Good afternoon. The target was a RelE/ParE family toxin from an Ignavibacteriales bacterium, possibly one domain of a longer protein. Toxins of this family belong to toxin-antitoxin systems, in which a partner antitoxin holds the toxin in check.

Target sequence: MKNGYSIFWTDEANYNYDNIIIYLDSNWSIKEKSDFVKRLEKRLEVIKQFPEIFPKSFLSPNTHRAVLTEQITIYYSIENQIIKILSLFDVRQDPEKLKIQ

The binder was a nanobody, and its numbering here simply runs along the chain shown.

Starting nanobody, the first reference: EVQLVESGGGLVQAGGFLRLSCELRGSTFSRYAMAWFRQAPGKEREFVAGMGKTPKYEEFVKGRFTISRDNAKSTVYLQMSSLKPEDTAIYFCARLARGSLAFSTVFTNYWGRGTQVTVSS

The two are predicted to dock like this:
């Protein structure tokens, strides 16, 4: 579906994603990694198609949060038809970031 | 700063041949799947060919296009033969997120600026 929105990954989001993949590679099977990647792709397609569908974050009026798993939430912003993936927050990997923010 | 630099586009007659190149700068290369997408005027950007461990091709280019990579030069190539007017588009180089299993725009974390390919009849 054509709506003019594009996905842009911030360096923070890329770093978060790489850490999740490294964790899955080290501790889980190829199937668990594959399932995670497929789930994330589907969620990003929903965000691209319906950018406003997920609730806004209390931290910023232009920031939305989309729960992906029990441990991972996607934070993204919308600016001028660009959807910036700001963070893939994983409490298991960096709980101290959550306490401060 | 991560950059993708495409080259090799141009004007060619139907049945002709072009080789596109894309250099990845500012990032490690060998761990990432690389891909070519294309976009004709008024159409959505569509997957053409990608390469992680092995090549994958969209059906409309199988047998005509070959993707390859040179990890030492951090470069991915698209060898295009038997070109048709329908292949006319801007061709974009893409670096996919690590571990991606599918070549999709939502998992492309870096794009090049694109290189024009025009195939005249």
């Amino acid at each position: 579906m054509k709506n003019g929105y594009s996905i842009f990954w911030t360096d923070e989001a890329n770093y978060n994603y790489d850490n999740i993949i490294i964790y899955l590679d080290s501790n889980w099977s190829i199937k668990e990694k594959s399932d995670f990647v497929k789930r994330l792709e589907k969620r990003l397609e929903v965000i691209k198609q319906f950018p406003e569908i997920f609730p806004k974050s209390f931290l910023s009026p232009n920031t939305h949060r989309a729960v992906l798993t029990e441990q991972i939430t996607i934070y993204y912003s919308i600016e001028n038809q660009i959807i910036k993936i700001l963070s893939l927050f994983d409490v298991r990997q960096d709980p101290e970031k959550l306490k401060i923010q | 700063e991560v950059q993708l630099v495409e080259s090799g586009g141009g004007l060619v007659q139907a049945g002709g041949f072009l080789r596109l190149s894309c250099e990845l700068r500012g990032s490690t290369f060998s761990r990432y799947a690389m891909a070519w997408f294309r976009q004709a005027p008024g159409k959505e950007r569509e997957f053409v060919a990608g390469m992680g461990k092995t090549p994958k091709y969209e059906e409309f280019v199988k047998g005509r296009f070959t993707i390859s990579r040179d990890n030492a030069k951090s470069t991915v190539y698209l060898q295009m033969s038997s070109l048709k007017p329908e292949d006319t588009a801007i061709y974009f180089c893409a670096r996919l997120a690590r571990g991606s299993l599918a070549f999709s725009t939502v998992f492309t974390n870096y794009w090049g600026r694109g290189t024009q390919v025009t195939v005249s009849s």

Everything that follows, structures and outcomes alike, was computed by a structure prediction model; none of it has been tested at the bench.

The site combined a strand, carrying I7 and W9 of the target, with helices that offered nonpolar V37, L40 and L44, aromatic Y17, polar N14, and acidic D11, E41 and E45. The nanobody approached mostly with CDR3. Its F107 packed across W9, V37, L40, E41 and L44, while V106 packed on I7, L44 and E45 and made a backbone hydrogen bond to W9. Around them, S104 hydrogen-bonded to E41, N109 to N14 and Y110 to D11; A97 packed on Y17, and L101 on S34. Each mutant was compared with the reference of its moment, which changed only when a mutant surpassed it.

## Mutant 1: S104->V

The substitution was S104->V, in CDR3, and predicted affinity fell sharply. The reference stayed as it was. In it, binder S104 hydrogen-bonded to target E41. Valine cannot make a side-chain hydrogen bond, so losing that polar partner may have contributed. The model could not place this mutant reliably, so its new contacts remain unknown.

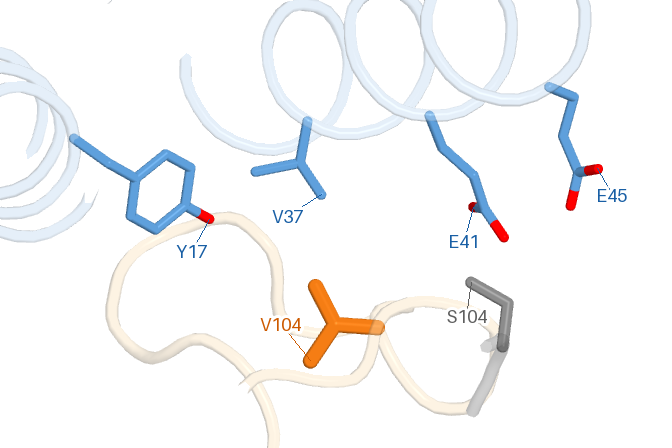
S104->V laid onto the reference pose, near target Y17, V37, E41 and E45, with the old side chain gray, the new one orange and the target residues blue. Here and below, any dashes link polar atoms that lie close in one sampled model; the description keeps to bonds found in a majority of the models.

## Mutant 2: V106->P and N109->G

Two CDR3 substitutions came together, V106->P and N109->G, with a large predicted loss. The reference was kept. V106 had packed on target I7, L44 and E45, with its backbone hydrogen-bonded to W9; N109 had packed on W9 and N14 and hydrogen-bonded to N14. Proline has no backbone NH to give and glycine has no side chain, so both changes plausibly cost contacts. With no dependable pose, their shares could not be separated.

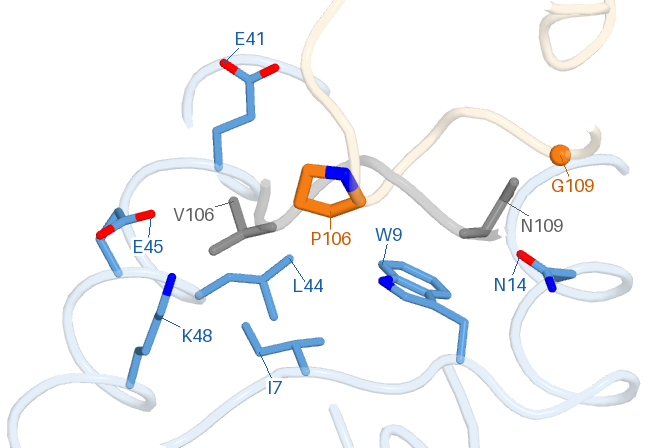
V106->P and N109->G beside target I7, W9, N14, E41, L44, E45 and K48.

## Mutant 3: S104->W, V106->K, F107->Y and T108->I

This mutant carried four CDR3 substitutions: S104->W, V106->K, F107->Y and T108->I. It was inferior to the reference by the score, and was not carried forward. The binding pose itself changed. W104 packed on target W9, N14 and Y17 and hydrogen-bonded to D18, and K106 formed a salt bridge with E41. But V106's packing and backbone hydrogen bond were gone, and Y107 touched I7, W9 and L44 where F107 had also covered V37, L40 and E41. I108 found no steady partner. The new polar contacts perhaps did not repay the lost nonpolar packing, though four changes at once leave that open.

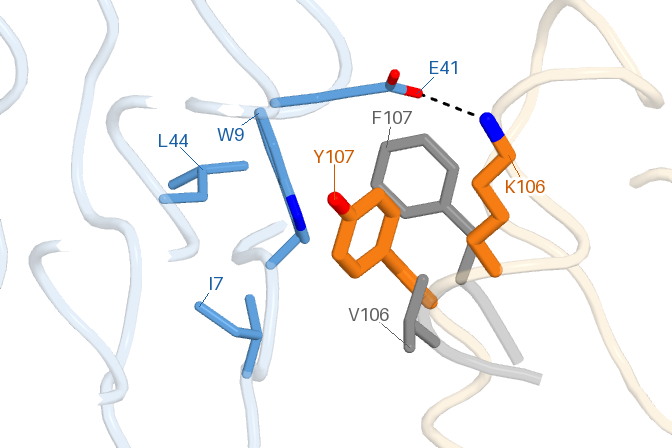
F107->Y and V106->K near target I7, W9, E41 and L44, with the old binder laid onto the new pose.

## Mutant 4: G99->S

G99->S, a single substitution in CDR3, left predicted affinity about where it was, and the reference was retained. G99 had only grazed target Y17 and V37; S99 only grazed Y17 and D18. A small side chain that gained no firm contact fits the lack of a clear effect.

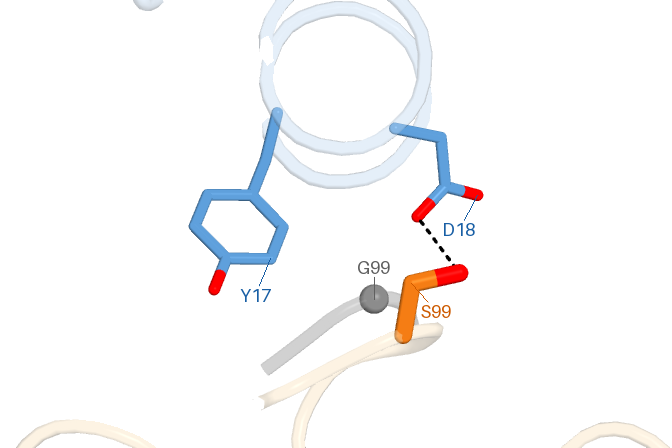
G99->S near target Y17 and D18, with the old binder laid onto the new pose.

## Mutant 5: Y32->F, S104->T, F107->I and Y110->D

Here Y32->F in CDR1 joined S104->T, F107->I and Y110->D in CDR3. The predicted effect was strongly negative, so the reference stood. In it, Y32 came only marginally near target D18, S104 hydrogen-bonded to E41, F107 packed across W9, V37, L40, E41 and L44, and Y110 hydrogen-bonded to D11. An aspartate at 110 would have put a negative charge near acidic D11, a likely handicap. The mutant's pose was too uncertain to read, and no single substitution could be blamed.

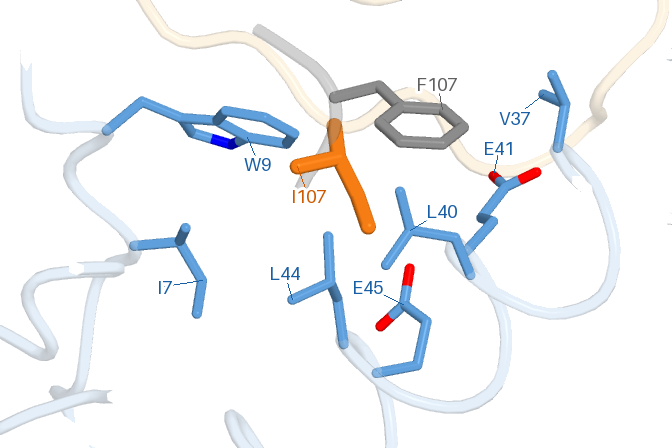
F107->I laid onto the reference pose, near target I7, W9, V37, L40, E41, L44 and E45.

## Mutant 6: L101->F and Y110->W

L101->F and Y110->W, both in CDR3, gave a predicted loss. The reference went on unchanged. L101 had packed on target S34, and Y110 had hydrogen-bonded to D11. Both replacements were bulkier and may have fitted poorly, but the model gave no trustworthy placement to confirm it, and the two effects were not separated.

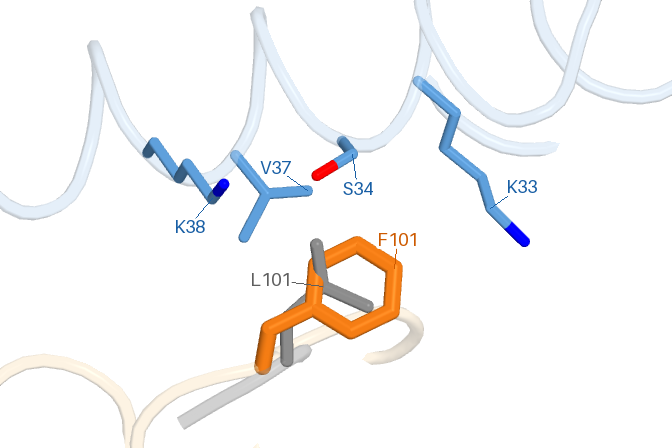
L101->F near target K33, S34, V37 and K38.

## Mutant 7: R98->S and V106->K

The next pair was R98->S and V106->K, again in CDR3. By the score this mutant was inferior, and the reference held. R98 had offered a backbone hydrogen bond to target Y17, and V106 had packed on I7, L44 and E45. Lysine brings a charge to a partly nonpolar spot, which may have hurt. The interface could not be modelled with confidence, so the contacts do not settle the matter.

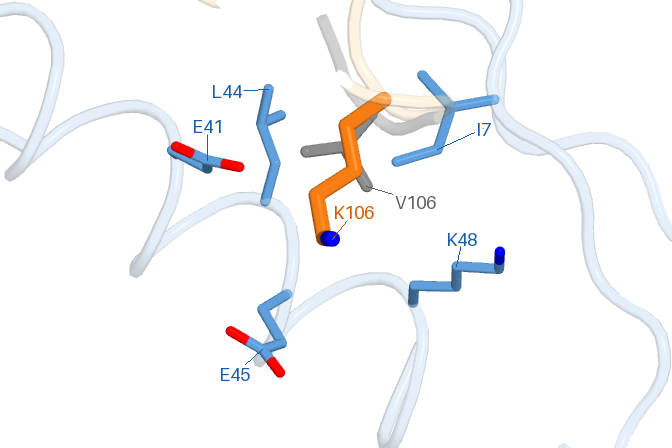
V106->K near target I7, E41, L44, E45 and K48.

## Mutant 8: G99->S and A102->T

G99->S returned, now with A102->T, also in CDR3. Predicted affinity rose, and this mutant became the new reference. S99 still made only marginal contacts, with target Y17, I21, K33 and V37. A102 had scarcely met E41, whereas T102 packed on it and hydrogen-bonded to it. Elsewhere, L101 gained packing on V37, and S104 moved its hydrogen bond from E41 to E45. Since G99->S alone had made no clear difference, the gain probably depended on A102->T, by itself or in the pairing; threonine's added polar group is a reasonable explanation.

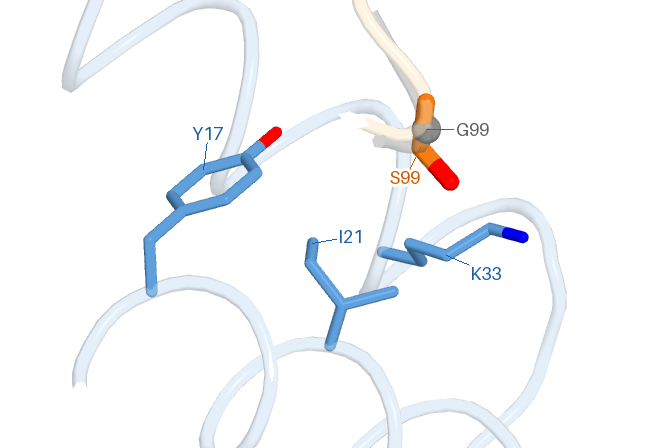
G99->S near target Y17, I21 and K33.

## Mutant 9: R31->K, L96->P, S99->G and T102->S

Four substitutions followed: R31->K in CDR1, and L96->P, S99->G and T102->S in CDR3. The result was a predicted loss, and the reference from mutant 8 remained. R31 and L96 had no steady target contacts before or after. G99 kept only a fleeting approach to V37. S102 preserved the hydrogen bond to E41 but lost threonine's packing there, as might be expected of a smaller side chain. L101 no longer packed on V37, and S104 lost its bond to E45, although F107 gained packing on Y17. The individual contributions stayed unresolved.

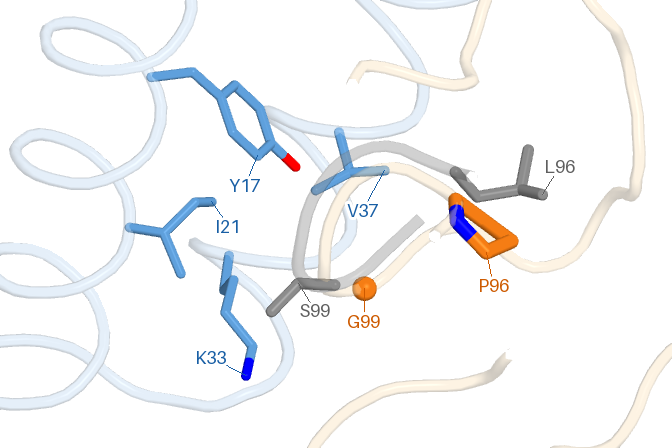
S99->G and L96->P near target Y17, I21, K33 and V37.

## Mutant 10: V106->M

V106->M was tested alone, and predicted affinity dropped steeply. The reference was unchanged. V106 had packed on target I7, L44, E45 and K48, with its backbone hydrogen-bonded to W9. Methionine is also nonpolar, so loss of nonpolar character cannot be the explanation. Its longer side chain may have been hard to accommodate, but without a reliable pose that is only a suggestion.

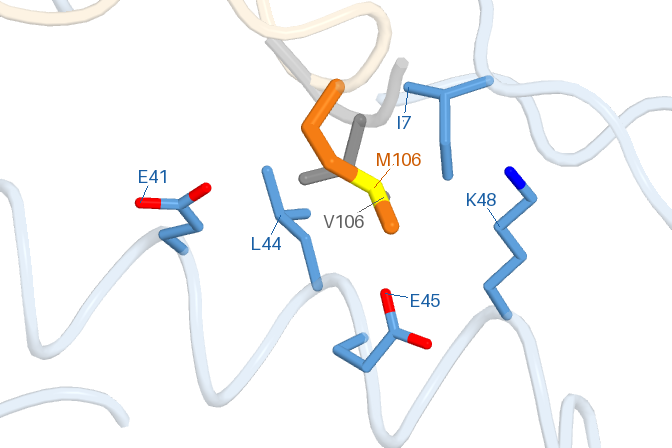
V106->M near target I7, E41, L44, E45 and K48.

## Mutant 11: A97->L

A97->L, a single CDR3 substitution, brought a predicted gain and was carried forward as the new reference. A97 had packed on target Y17 alone; L97 packed on both Y17 and W9. The larger nonpolar side chain probably helped by covering more of these aromatic residues. There was a price, since F107 lost its packing on W9 and L44, yet the balance was favorable by the score.

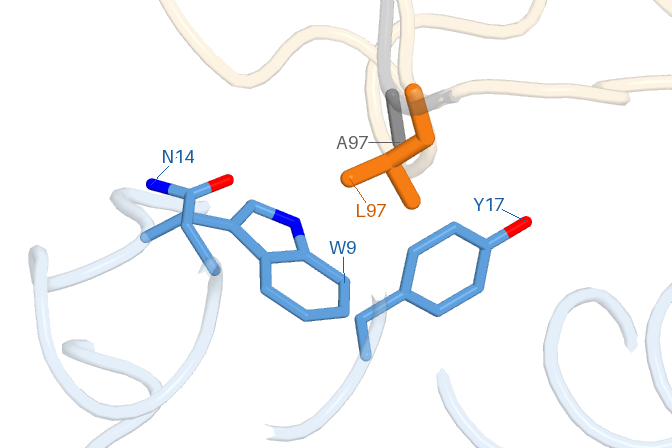
A97->L near target W9, N14 and Y17.

## Mutant 12: Y32->F, S99->T, L101->N and Y110->N

This mutant combined Y32->F in CDR1 with S99->T, L101->N and Y110->N in CDR3. It was inferior to the reference, which stayed in place. The pose shifted. S99 had packed on and hydrogen-bonded to target K33; T99 packed on V37 instead. L101 had covered S34, V37 and K38, while N101 held nothing steadily. F32 and N110 also lacked steady contacts, though their predecessors had made only slight ones. T102 lost its hydrogen bond to E41. Replacing nonpolar leucine with polar asparagine may have weakened packing, but the shifted pose clouds any assignment.

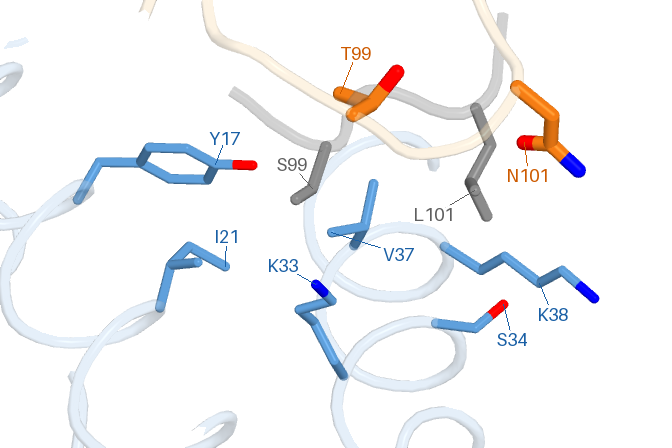
S99->T and L101->N near target Y17, I21, K33, S34, V37 and K38.

## Mutant 13: S99->W and V106->T

S99->W and V106->T were introduced together in CDR3, and the predicted effect was negative. The reference continued. W99 packed on target I21 and K33 but gave up serine's hydrogen bond to K33. T106 kept the backbone hydrogen bond to W9 and added hydrogen bonds to E45 and K48, yet packed only on L44, where V106 had also packed on I7, E41 and E45. S104 lost its bond to E45. Reduced packing by the more polar threonine could have contributed, alongside the change at 99.

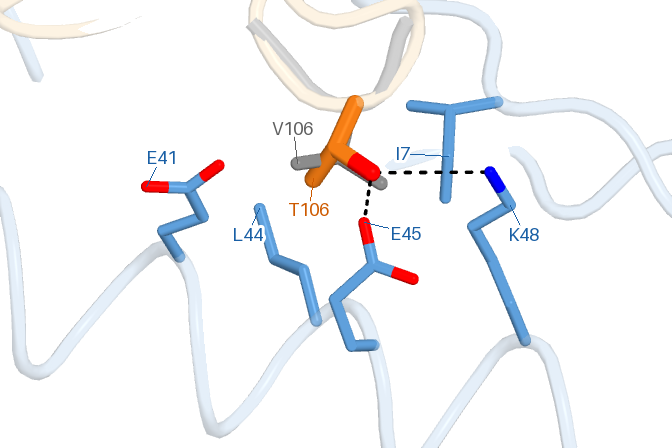
V106->T near target I7, E41, L44, E45 and K48.

## Mutant 14: L101->S and S104->V

L101->S and S104->V, both in CDR3, were superior to the reference by the score, and the pair was adopted. S101 made no steady contact, giving up leucine's packing on target S34, V37 and K38. V104 packed on E41 in place of serine's hydrogen bond to E45. Meanwhile R98 exchanged its backbone bond to Y17 for packing and a salt bridge with D18, and L97 added packing on N14. S99 no longer packed on K33, and T102 lost its bond to E41. The new pairing of opposite charges may have offset these losses. S104->V had fared badly alone in the starting design, so its effect appeared to depend on the surrounding sequence.

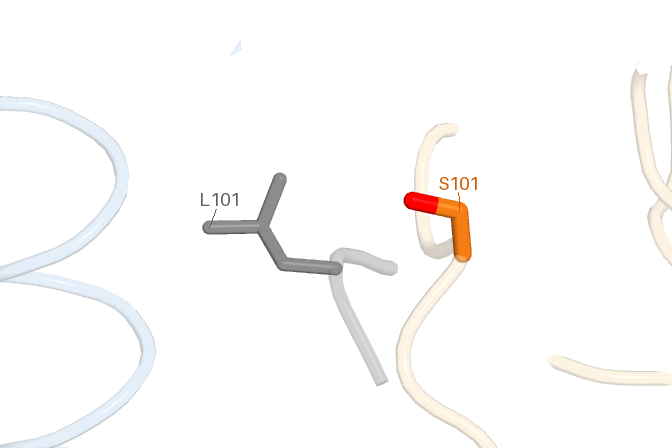
L101->S with the old binder laid onto the new pose, where no target residue lies close enough to be drawn.

## Mutant 15: R98->N, S100->R, F107->L and T108->A

The four CDR3 substitutions here were R98->N, S100->R, F107->L and T108->A. Predicted affinity fell, and mutant 14 remained the reference. N98 kept a hydrogen bond to target D18 but could not keep the salt bridge. R100 gained one with D25 and packed on I21, while sitting close to like-charged K33. L107 packed on W9 and Y17, losing V37, L40, E41 and L44. A108 merely grazed I7. S99 lost its contacts with D18 and I21, although L97 gained a backbone hydrogen bond to N14. Losing phenylalanine's broad packing is one plausible cause among several.

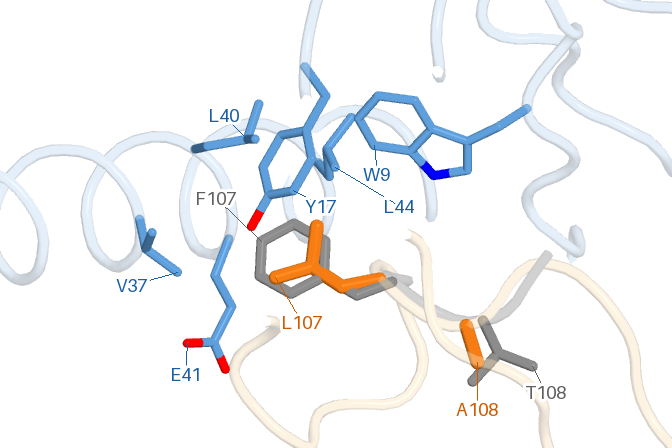
F107->L and T108->A near target W9, Y17, V37, L40, E41 and L44.

## Mutant 16: V106->N and T108->A

V106->N and T108->A, in CDR3, produced no clear predicted change, and the reference was not replaced. N106 still packed on target I7 and E41 and kept its backbone bond to W9. It lost packing on L44 and E45 but gained hydrogen bonds to E41, E45 and K48, a trade that may have balanced out. A108 brushed only I7. Elsewhere R31 gained a salt bridge with D18, R98 a backbone hydrogen bond to N14, and F107 packing on Y17; R98's packing on D18, S100's on Y17 and T105's hydrogen bond to K48 disappeared.

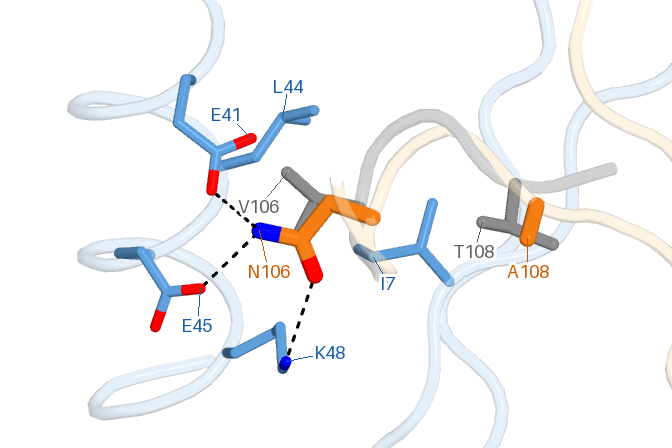
V106->N and T108->A near target I7, E41, L44, E45 and K48.

## Mutant 17: A33->G, L96->M, T108->V and Y110->R

A33->G in CDR1 was combined with L96->M, T108->V and Y110->R in CDR3. This was a predicted gain, and all four substitutions entered the new reference. Positions 33 and 96 had no steady target contacts before or after, and V108 only skimmed W9. At 110, tyrosine had packed on target F8; arginine kept that packing, hydrogen-bonded to the backbone of W9 and formed a salt bridge with D11. That attraction between opposite charges is the likeliest contributor visible, though it was not isolated. N109 moved its hydrogen bond from the W9 backbone to N14, R98 gained a backbone bond to N14, and F107 lost packing on W9.

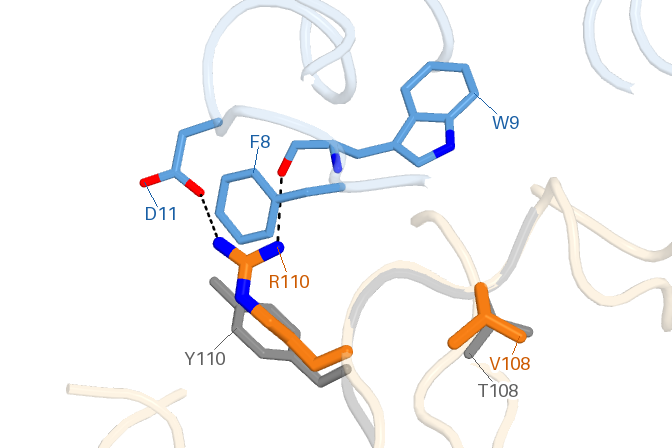
Y110->R and T108->V near target F8, W9 and D11.

## Mutant 18: Y32->D, L97->A, T105->E and V108->I

Y32->D in CDR1 was joined by L97->A, T105->E and V108->I in CDR3, and the predicted loss was large. The reference stayed with mutant 17. There, L97 had packed on target W9, N14 and Y17, while Y32 met N14, T105 met E45 and K48, and V108 met W9 only lightly. Cutting leucine back to alanine probably sacrificed nonpolar packing, in keeping with the gain when A97->L was tested alone. The pose was not dependable, and the other three substitutions may also have mattered.

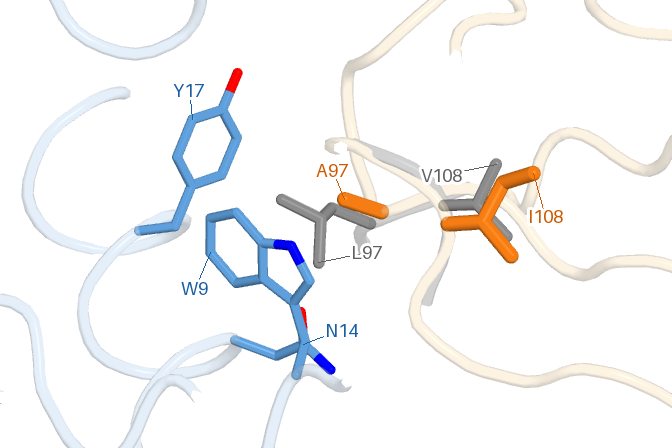
L97->A and V108->I near target W9, N14 and Y17.

## The overall best

The best design was mutant 17, far superior to the starting nanobody by the score and with a confidently predicted interface.

Final nanobody sequence: EVQLVESGGGLVQAGGFLRLSCELRGSTFSRYGMAWFRQAPGKEREFVAGMGKTPKYEEFVKGRFTISRDNAKSTVYLQMSSLKPEDTAIYFCARMLRSSSTFVTVFVNRWGRGTQVTVSS

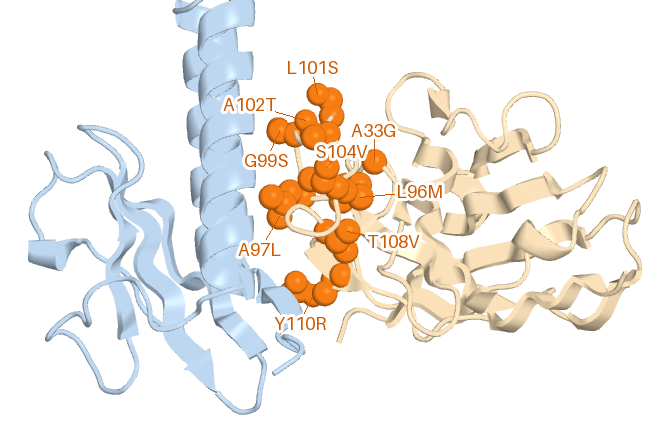
The whole final complex, with the target pale blue, the binder pale orange, and side chains that differ from the start shown as orange spheres.

## What this target wants from a binder

The predictions favored a CDR3 with a nonpolar core and charged residues placed to meet the target's acids. At 97, leucine was the best-supported choice: it packed against W9 and Y17, and its gain was seen in isolation. At 107, phenylalanine covered V37, L40, E41 and L44; tyrosine, isoleucine and leucine all appeared in losing mutants, but always with other changes.

Position 106 favored valine, with its backbone bonded to W9. Methionine alone was strongly unfavorable, while asparagine, tested with T108->A, was roughly neutral, so "nonpolar only" would be too simple a rule. Proline and lysine there appeared only in losing combinations.

Arginine looked useful at 98, facing D18, and at 110, facing D11, though neither was tested alone. Aspartate at 110 is best avoided beside D11. Serine at 99 was neutral alone, and threonine at 102 came in with a gain, though its bond to E41 did not last into the final design. Valine at 104 deserves caution: it was harmful alone at the start, yet part of a later gain alongside L101->S. For this target, the predictions favor retesting such a substitution whenever its neighbors change.